Fitting a nanobody to a bacterial helix and its flanking loops

How can one surface cover greasy side chains while also satisfying the charges and backbone groups beside them? That is the problem posed by this site on an HTH hxlR-type domain-containing protein from Bradyrhizobium, where a helix bearing both hydrophobic residues and arginines lies between loops. All structures here are computed, and every verdict on binding comes from assessing those models, not from measurement.

The target sequence: MKPVCLEPRSAAVLARMVAADRPVSAMEIGRDSGLYPNGTSQTWAELGLSLAGPLLEHRLAFKAGRRPIQFDITERGRIAIALFRIIATRQFETAQRKEVVSS

The starting nanobody: QVQLVESGGGLVQAGGSLRLSCAASGYIDSIKVIGWFRQAPGKEREGVAAMDGAGTIALYADSVKGRFTISRDKGKNTVYLQMDSLKPEDTATYYCAARYVSGSGFLASHWGQGTQVTVSS

Backbone model:
Amino acid sequence: MKPVCLEPRSAAVLARMVAADRPVSAMEIGRDSGLYPNGTSQTWAELGLSLAGPLLEHRLAFKAGRRPIQFDITERGRIAIALFRIIATRQFETAQRKEVVSS
Amino acid sequence: QVQLVESGGGLVQAGGSLRLSCAASGYIDSIKVIGWFRQAPGKEREGVAAMDGAGTIALYADSVKGRFTISRDKGKNTVYLQMDSLKPEDTATYYCAARYVSGSGFLASHWGQGTQVTVSS
């Protein structure tokens, strides 16, 4: 099985899902990305769907509701963001005890 | 206890390829994260690639994405780093490292001794 590669933007979306501690909408994902600061609800929703696509494809997030469409992080997604933080922040040795052994 | 032994380093010309191996033994089922790190002279150690214990997710540093691939064999005792399109800036000592659940229930880390990769122009 080929491992999934996580782009920095995908990691940022996953990190926001962890921080939100609830399902998030496509509009929220697009707005909070900062890529369209002068966007509308519609353009943010479109961007959010685009950003969520790779996460759904790799089962790092799932659709958690339909009215409105909402996304939440999976356990695979939590593992992915943990790995990204290790690689990006060099915290392998210093912060490991505080991070959850969840699986 | 987890033990890690790296191999496969060497001298290679720019544009070439190498495959590093990390043989793991001991309580390998307790490994939550395993990965490759590198340190060049005068630089801080940096993460290169990592995967979860089950091998279902892999992440890479931006500098190596698209060129390096982390993988593991079907027995799950050996983790590999395939390094393609090597550049002189990839020259470093490469370390295999694992984060695992110790017998006391805390996350612990183990590092291999390292293997040298030198990329000449």
């Amino acid at each position: 099985m080929k491992p999934v590669c996580l782009e920095p933007r995908s990691a940022a979306v996953l990190a926001r899902m962890v921080a939100a501690d609830r399902p998030v909408s496509a509009m929220e994902i697009g707005r909070d990305s900062g890529l369209y600061p002068n966007g509308t609800s519609q353009t943010w929703a479109e961007l959010g769907l685009s950003l969520a696509g790779p996460l759904l494809e790799h089962r790092l997030a799932f659709k958690a509701g339909r009215r409105p469409i909402q996304f939440d992080i999976t356990e695979r997604g939590r593992i992915a963001i943990a790995l990204f933080r290790i690689i990006a922040t060099r915290q392998f040795e210093t912060a490991q005890r505080k991070e959850v052994v969840s699986s | 206890q987890v033990q890690l032994v790296e191999s496969g380093g060497g001298l290679v010309q720019a544009g070439g390829s190498l495959r590093l191996s990390c043989a793991a033994s001991g309580y390998i089922d307790s490994i939550k994260v395993i990965g490759w790190f590198r340190q060049a002279p005068g630089k801080e150690r940096e993460g290169v690639a990592a995967m979860d214990g089950a091998g279902t997710i892999a992440l890479y540093a931006d500098s190596v994405k698209g060129r390096f691939t982390i993988s593991r064999d079907k027995g799950k005792n050996t983790v590999y780093l395939q390094m393609d399109s090597l550049k002189p800036e990839d020259t470093a000592t490469y370390y295999c490292a694992a984060r695992y659940v110790s017998g006391s229930g805390f996350l612990a880390s183990h590092w291999g001794q390292g293997t040298q990769v030198t990329v000449s122009s």

Numbering runs sequentially along each chain, without an antibody scheme. At the start, the binder's CDR2 loop lies against the target's helix and N-terminal segment, while framework residues and CDR3 surround target F92. Every replacement is in the binder, and each variant is compared with the parent, the best design so far.

What does K32Y+I57V do to binding? It is predicted to reduce it. In the parent, K32 in CDR1 only grazes the target, while I57 in CDR2 rests on target R76, A80 and L83. Valine's shorter reach could weaken that packing, but the variant has no reliable modelled pose, and either replacement could be responsible.

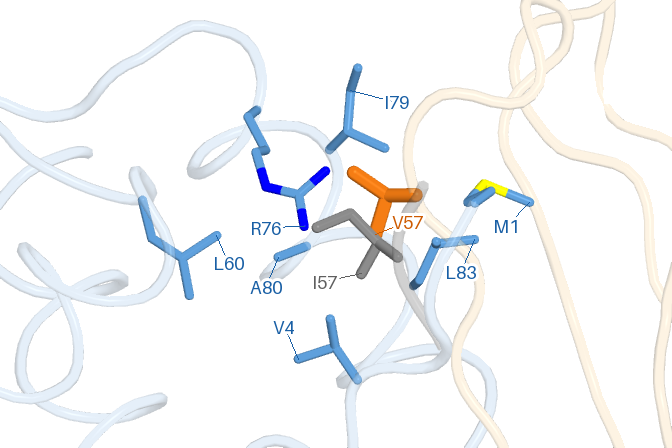
I57V near target V4, R76, A80 and L83, with the old side chain gray, the new one orange and target residues blue. Here and below, any dashes link polar atoms that lie close in one sampled model; the text counts only contacts that most of the models share.

How does A50G+I57L+S104G+A108M stack up against the parent? It is far ahead in predicted binding and becomes the new parent. The binder shifts. In CDR2, G50 retreats from target I87, which binder L59 now covers, and L57 trades target L83 for V4. In CDR3, G104 brushes target R85, while M108, at a previously unengaged position, packs against target I86 and forms backbone hydrogen bonds with E93 and A95. The gain belongs to the set as a whole.

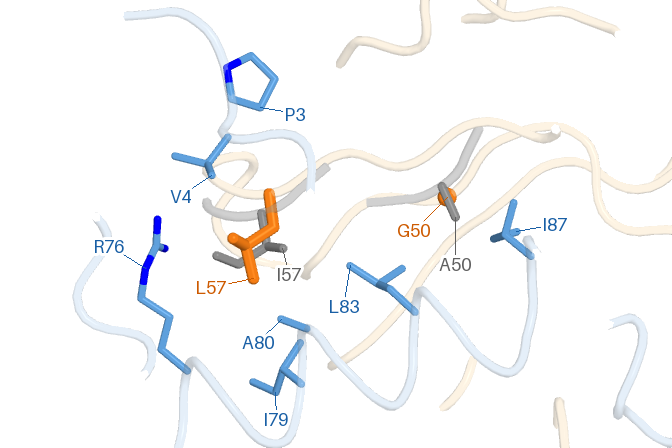
I57L and A50G with target V4, R76, A80, L83 and I87.

Is I28T+L107S one to keep, cut or shrug at? A shrug: predicted binding is flat, and the parent stays. Position 28 in CDR1 has no lasting target contact with either side chain. In CDR3, L107 lies against target E93 and A95, whereas the small, polar serine only skims I86.

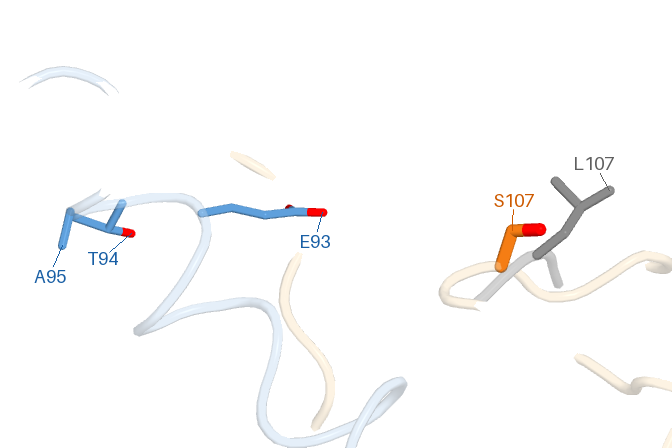
L107S beside target E93, T94 and A95.

What follows from L107S alone? Binding is again predicted to be unaltered. The leucine's packing disappears, and binder F37 and R45 leave target F92, but F37 finds target I87 and binder A58 gains a backbone hydrogen bond to target L6. These exchanges may cancel, leaving the leucine dispensable.

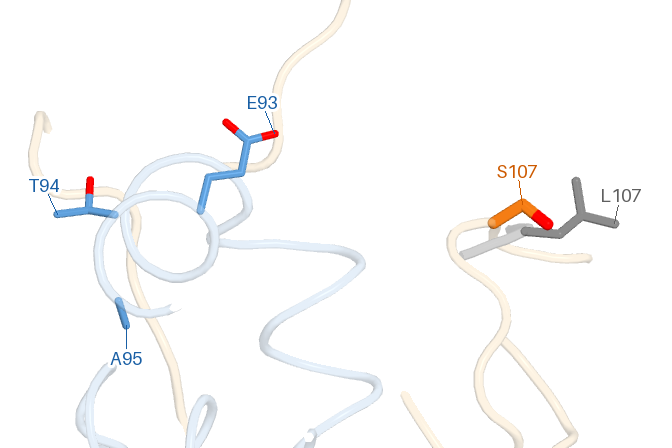
The single replacement L107S with target E93, T94 and A95.

Where does R99F stand against the parent? It moves ahead in predicted binding and is carried forward. In the parent, this CDR3 arginine has no stable target contact. Phenylalanine packs against target I86, F92 and A95 as the pose adjusts. A broad nonpolar ring probably suits this greasy cluster better than a flexible, charged chain.

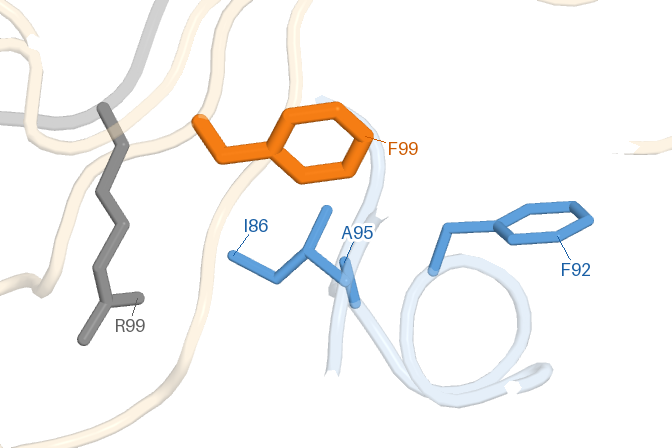
R99F among target I86, F92 and A95.

What is the call on L57W+L59F? Cut, since predicted binding worsens sharply. The parent's L57 sits on target R76 and A80, and L59 nestles among target L6, L83, F84, I87 and A88. With both enlarged, no dependable pose emerges. Rigid rings may crowd this part of the site, though the pair cannot tell us which matters more.

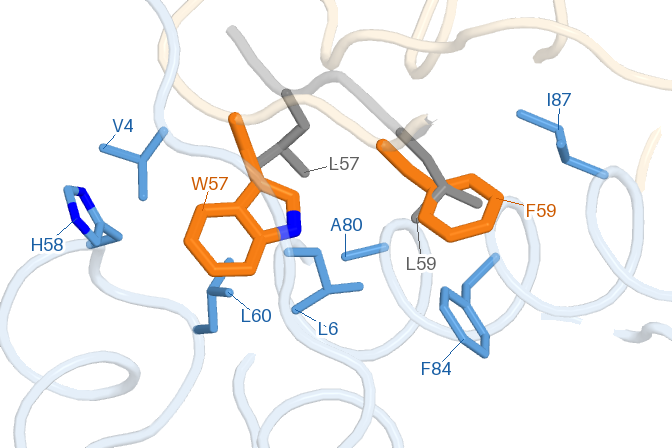
L57W and L59F near target V4, L6, A80, F84 and I87.

What is the consequence of L57Y by itself? Predicted binding is greatly reduced. Tyrosine leaves target A80, packs against V4, L60 and R76, and makes hydrogen bonds to R76 and the backbone of H58. Meanwhile, binder T56 loses its hydrogen bonds to target V4 and R76. The ring seems to win its contacts by disturbing its neighbours, so new hydrogen bonds need not mean a better interface.

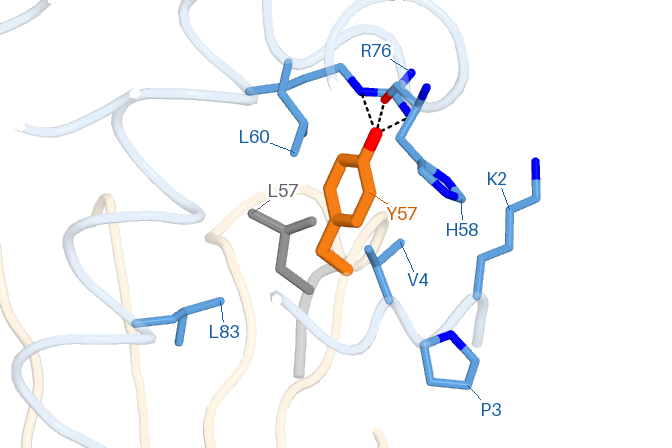
L57Y with target V4, H58, L60 and R76.

How does V33F+L57I+M108F+S109I compare? It falls far behind in predicted binding. F33 in CDR1 adds target A82 to the valine's L83 and I86, and I57 keeps the leucine's partners. In CDR3, F108 exchanges target Q96 and K98 for V100, and I109 loses the serine's backbone hydrogen bonds to Q96 and K98. Binder R45 also loses its bond to target R90. Disrupted backbone pairing is a plausible cost, but no replacement is isolated.

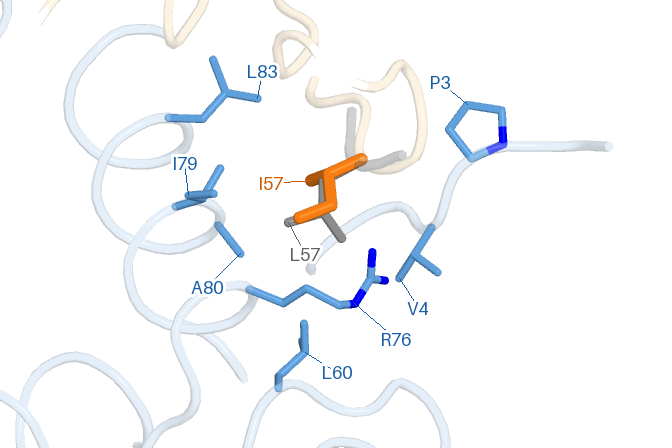
L57I near target R76, I79, A80 and L83.

Keep or cut A58Y+F99I+S109F+H110Y? Cut, as the models give much weaker binding. Y58 retains the backbone bonds to target V4 and L6 and adds packing on C5. However, I99 holds only target I86, letting go of F92 and A95. F109 touches target F92 but loses its backbone pairing, and Y110 moves from target K98 to V100. Extra aromatic surface apparently does not repay these losses.

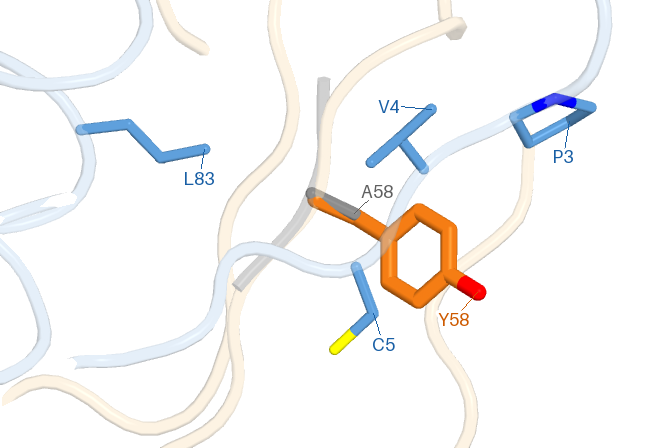
A58Y alongside target P3, V4 and C5.

What do the CDR2 replacements D52T+T56H mean for binding? They bring a large predicted reduction. T52 packs against target I79 and L83, which aspartate hardly reaches. H56 keeps the backbone bond to target V4 but merely rests against R76, where threonine makes a hydrogen bond, and binder L57 loses R76 too. The weaker hold on that arginine may outweigh the new packing.

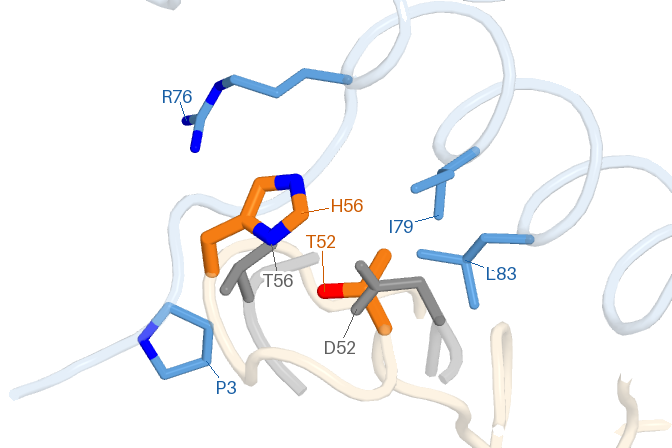
T56H and D52T with target P3, R76, I79 and L83.

Does Y100N+F106V land ahead of the parent or behind it? It is roughly level in predicted binding, so the parent stays. Binder Y100 only brushes target K98, and asparagine has no steady partner. As the pose shifts, position 106 moves from target Q96 to I86, F92 and T94. Neither CDR3 ring appears essential in this setting.

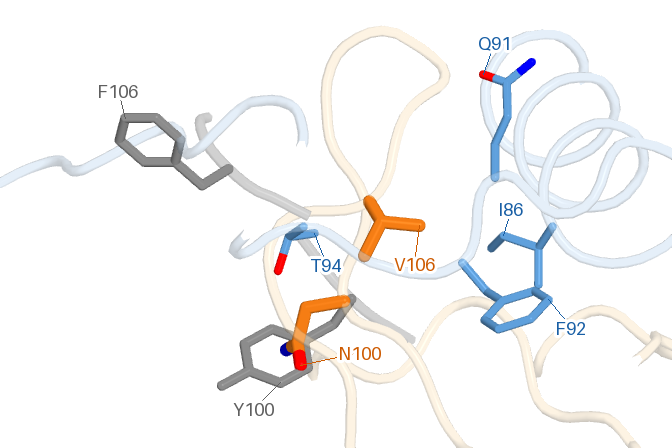
F106V and Y100N near target I86, F92 and T94, with the old binder overlaid on the new pose.

What is the verdict on L107W? Indifferent, with predicted binding flat. Tryptophan preserves the leucine's packing on target I86 and A95 and its backbone bond to Q96, and also reaches A82. Since serine made little difference in an earlier parent, side-chain size seems to count for little here.

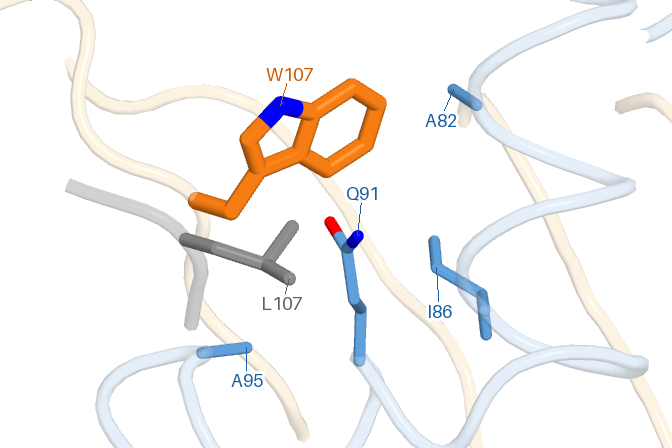
L107W beside target A82, I86 and A95.

How does F99Q affect binding? It is predicted to weaken it greatly. Glutamine keeps target I86 but gives up F92 and A95, and in the shifted pose binder F37 and R45 also lose target F92. A polar amide is probably a poor substitute for the ring, which seems to help hold this whole hydrophobic cluster together.

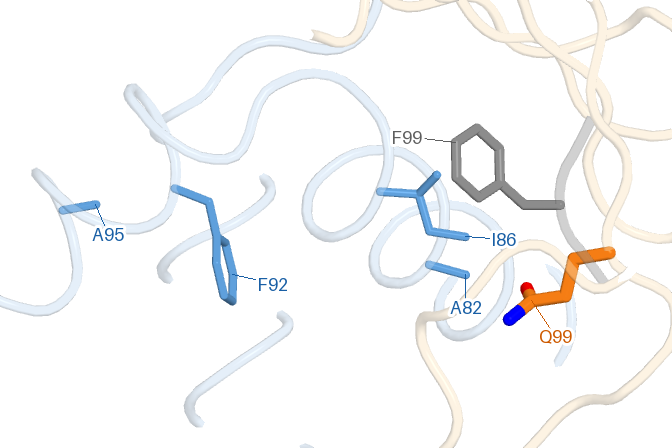
F99Q with target I86, F92 and A95.

How does V33T+S109G measure up? It trails far behind in predicted binding. Threonine resembles valine in shape but carries a hydroxyl, and it keeps target L83 while losing I86. Glycine drops the backbone bonds to target Q96 and K98, perhaps because it makes CDR3 more flexible. Either change could account for the decline.

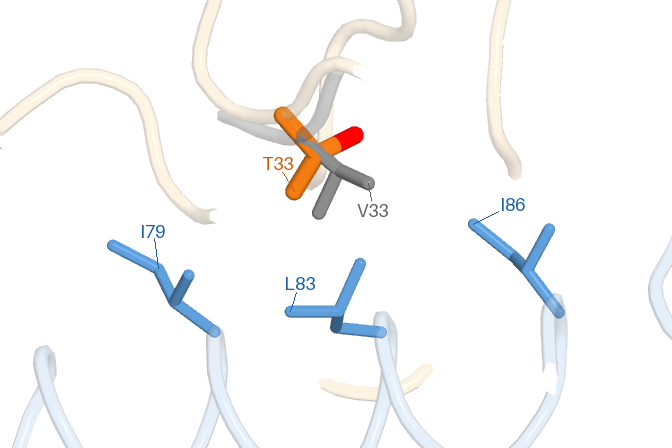
V33T near target I79, L83 and I86, with the old binder superimposed on the new pose.

Should L57M+F99G+Y100P+S109F be kept? No, predicted binding worsens. M57 adds target L6, I79 and L83 to the leucine's contacts. But G99 forfeits all the ring's packing, P100 has no stable partner, and F109 trades backbone pairing for target I86. The pose shifts, and the contacts do not clearly explain why the decline is milder than with F99Q.

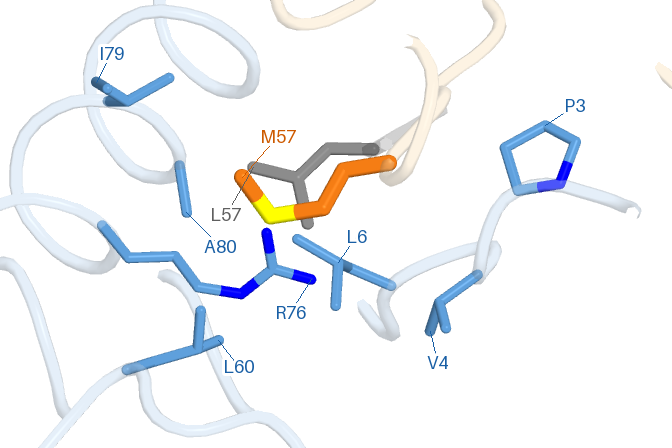
L57M among target L6, R76, I79 and A80.

What is the effect of L107Y+M108Q? Predicted binding is essentially unaltered. Y107 gives up the leucine's packing and backbone bond, only skimming target A95 and R97. Q108 grazes target Q96, where methionine packs on Q96 and K98. These CDR3 contacts seem expendable, or are offset by gains such as binder K32 meeting target I79.

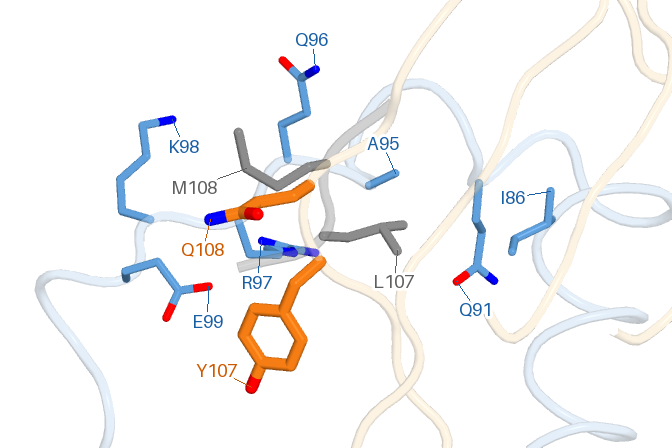
L107Y and M108Q near target A95, Q96, R97 and K98.

Where does L59M+L107S finish relative to the parent? It is ahead in predicted binding, and both replacements are retained. M59 keeps the leucine's partners, target L6, L83, F84, I87 and A88, and adds C5. S107 comes away from the target, and the pose shifts. Flexible methionine may fill the hydrophobic pocket more fully, but serine was tested alone only in an earlier parent, so the credit stays shared.

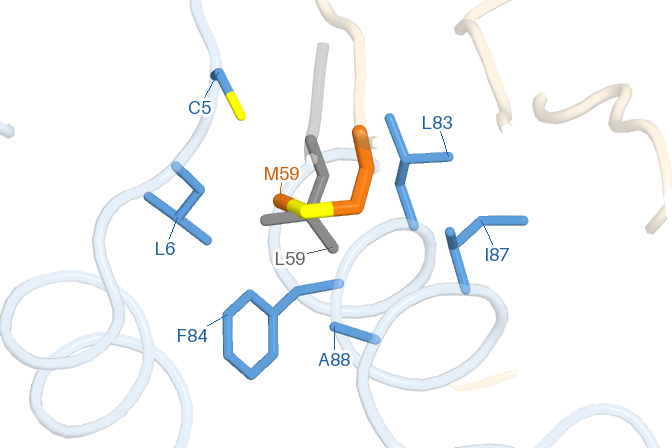
L59M among target C5, L6, L83, F84, I87 and A88.

Keep, cut or indifferent on G105M? Indifferent: predicted binding is flat, and the parent stands. Like the glycine, this CDR3 methionine only brushes target A82 and R85. Added hydrophobic bulk presumably offers little when it finds nothing to settle against.

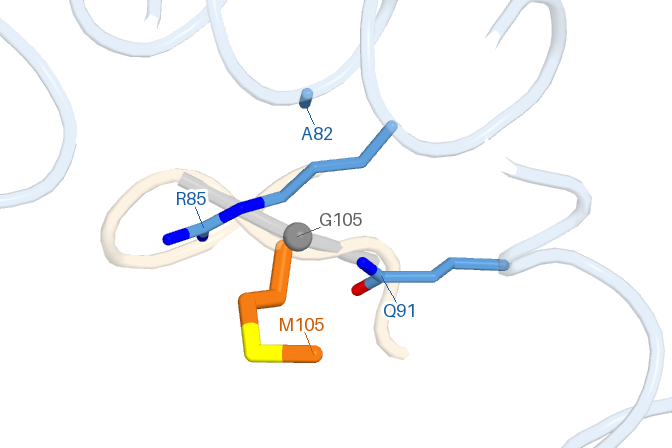
G105M near target A82, R85 and Q91.

The best design overall carries A50G+I57L+L59M+R99F+S104G+L107S+A108M. It is predicted to bind far better than the start, with a confidently modelled interface.

Its sequence: QVQLVESGGGLVQAGGSLRLSCAASGYIDSIKVIGWFRQAPGKEREGVAGMDGAGTLAMYADSVKGRFTISRDKGKNTVYLQMDSLKPEDTATYYCAAFYVSGGGFSMSHWGQGTQVTVSS

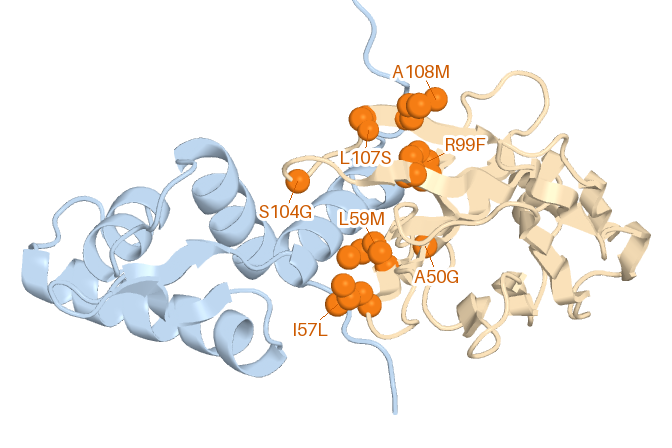
The whole final complex, with the target pale blue, the binder pale orange and side chains that differ from the start as orange spheres.

So what does this target want? The predictions favor hydrophobic cover in two places. Around target I86 and F92, they favor phenylalanine at binder position 99, supported by framework F37, R45 and W111. Between the target's helix and N-terminal segment, they favor nonaromatic, greasy side chains, with leucine at binder 57 and methionine at 59. Polar contacts border these patches: binder T56 and A58 pair with the backbone of target V4, T56 bonds to target R76, and binder E44 and R45 hold target R90.

The predictions argue against a polar side chain at binder 99 and aromatic rings at 57, even when those rings add hydrogen bonds. Replacements at 33, 56 and 109 also warrant caution, though they appear only in combinations. Binder positions 28, 105 and 107 look tolerant, and extra bulk at 105 or 107 brings no predicted reward.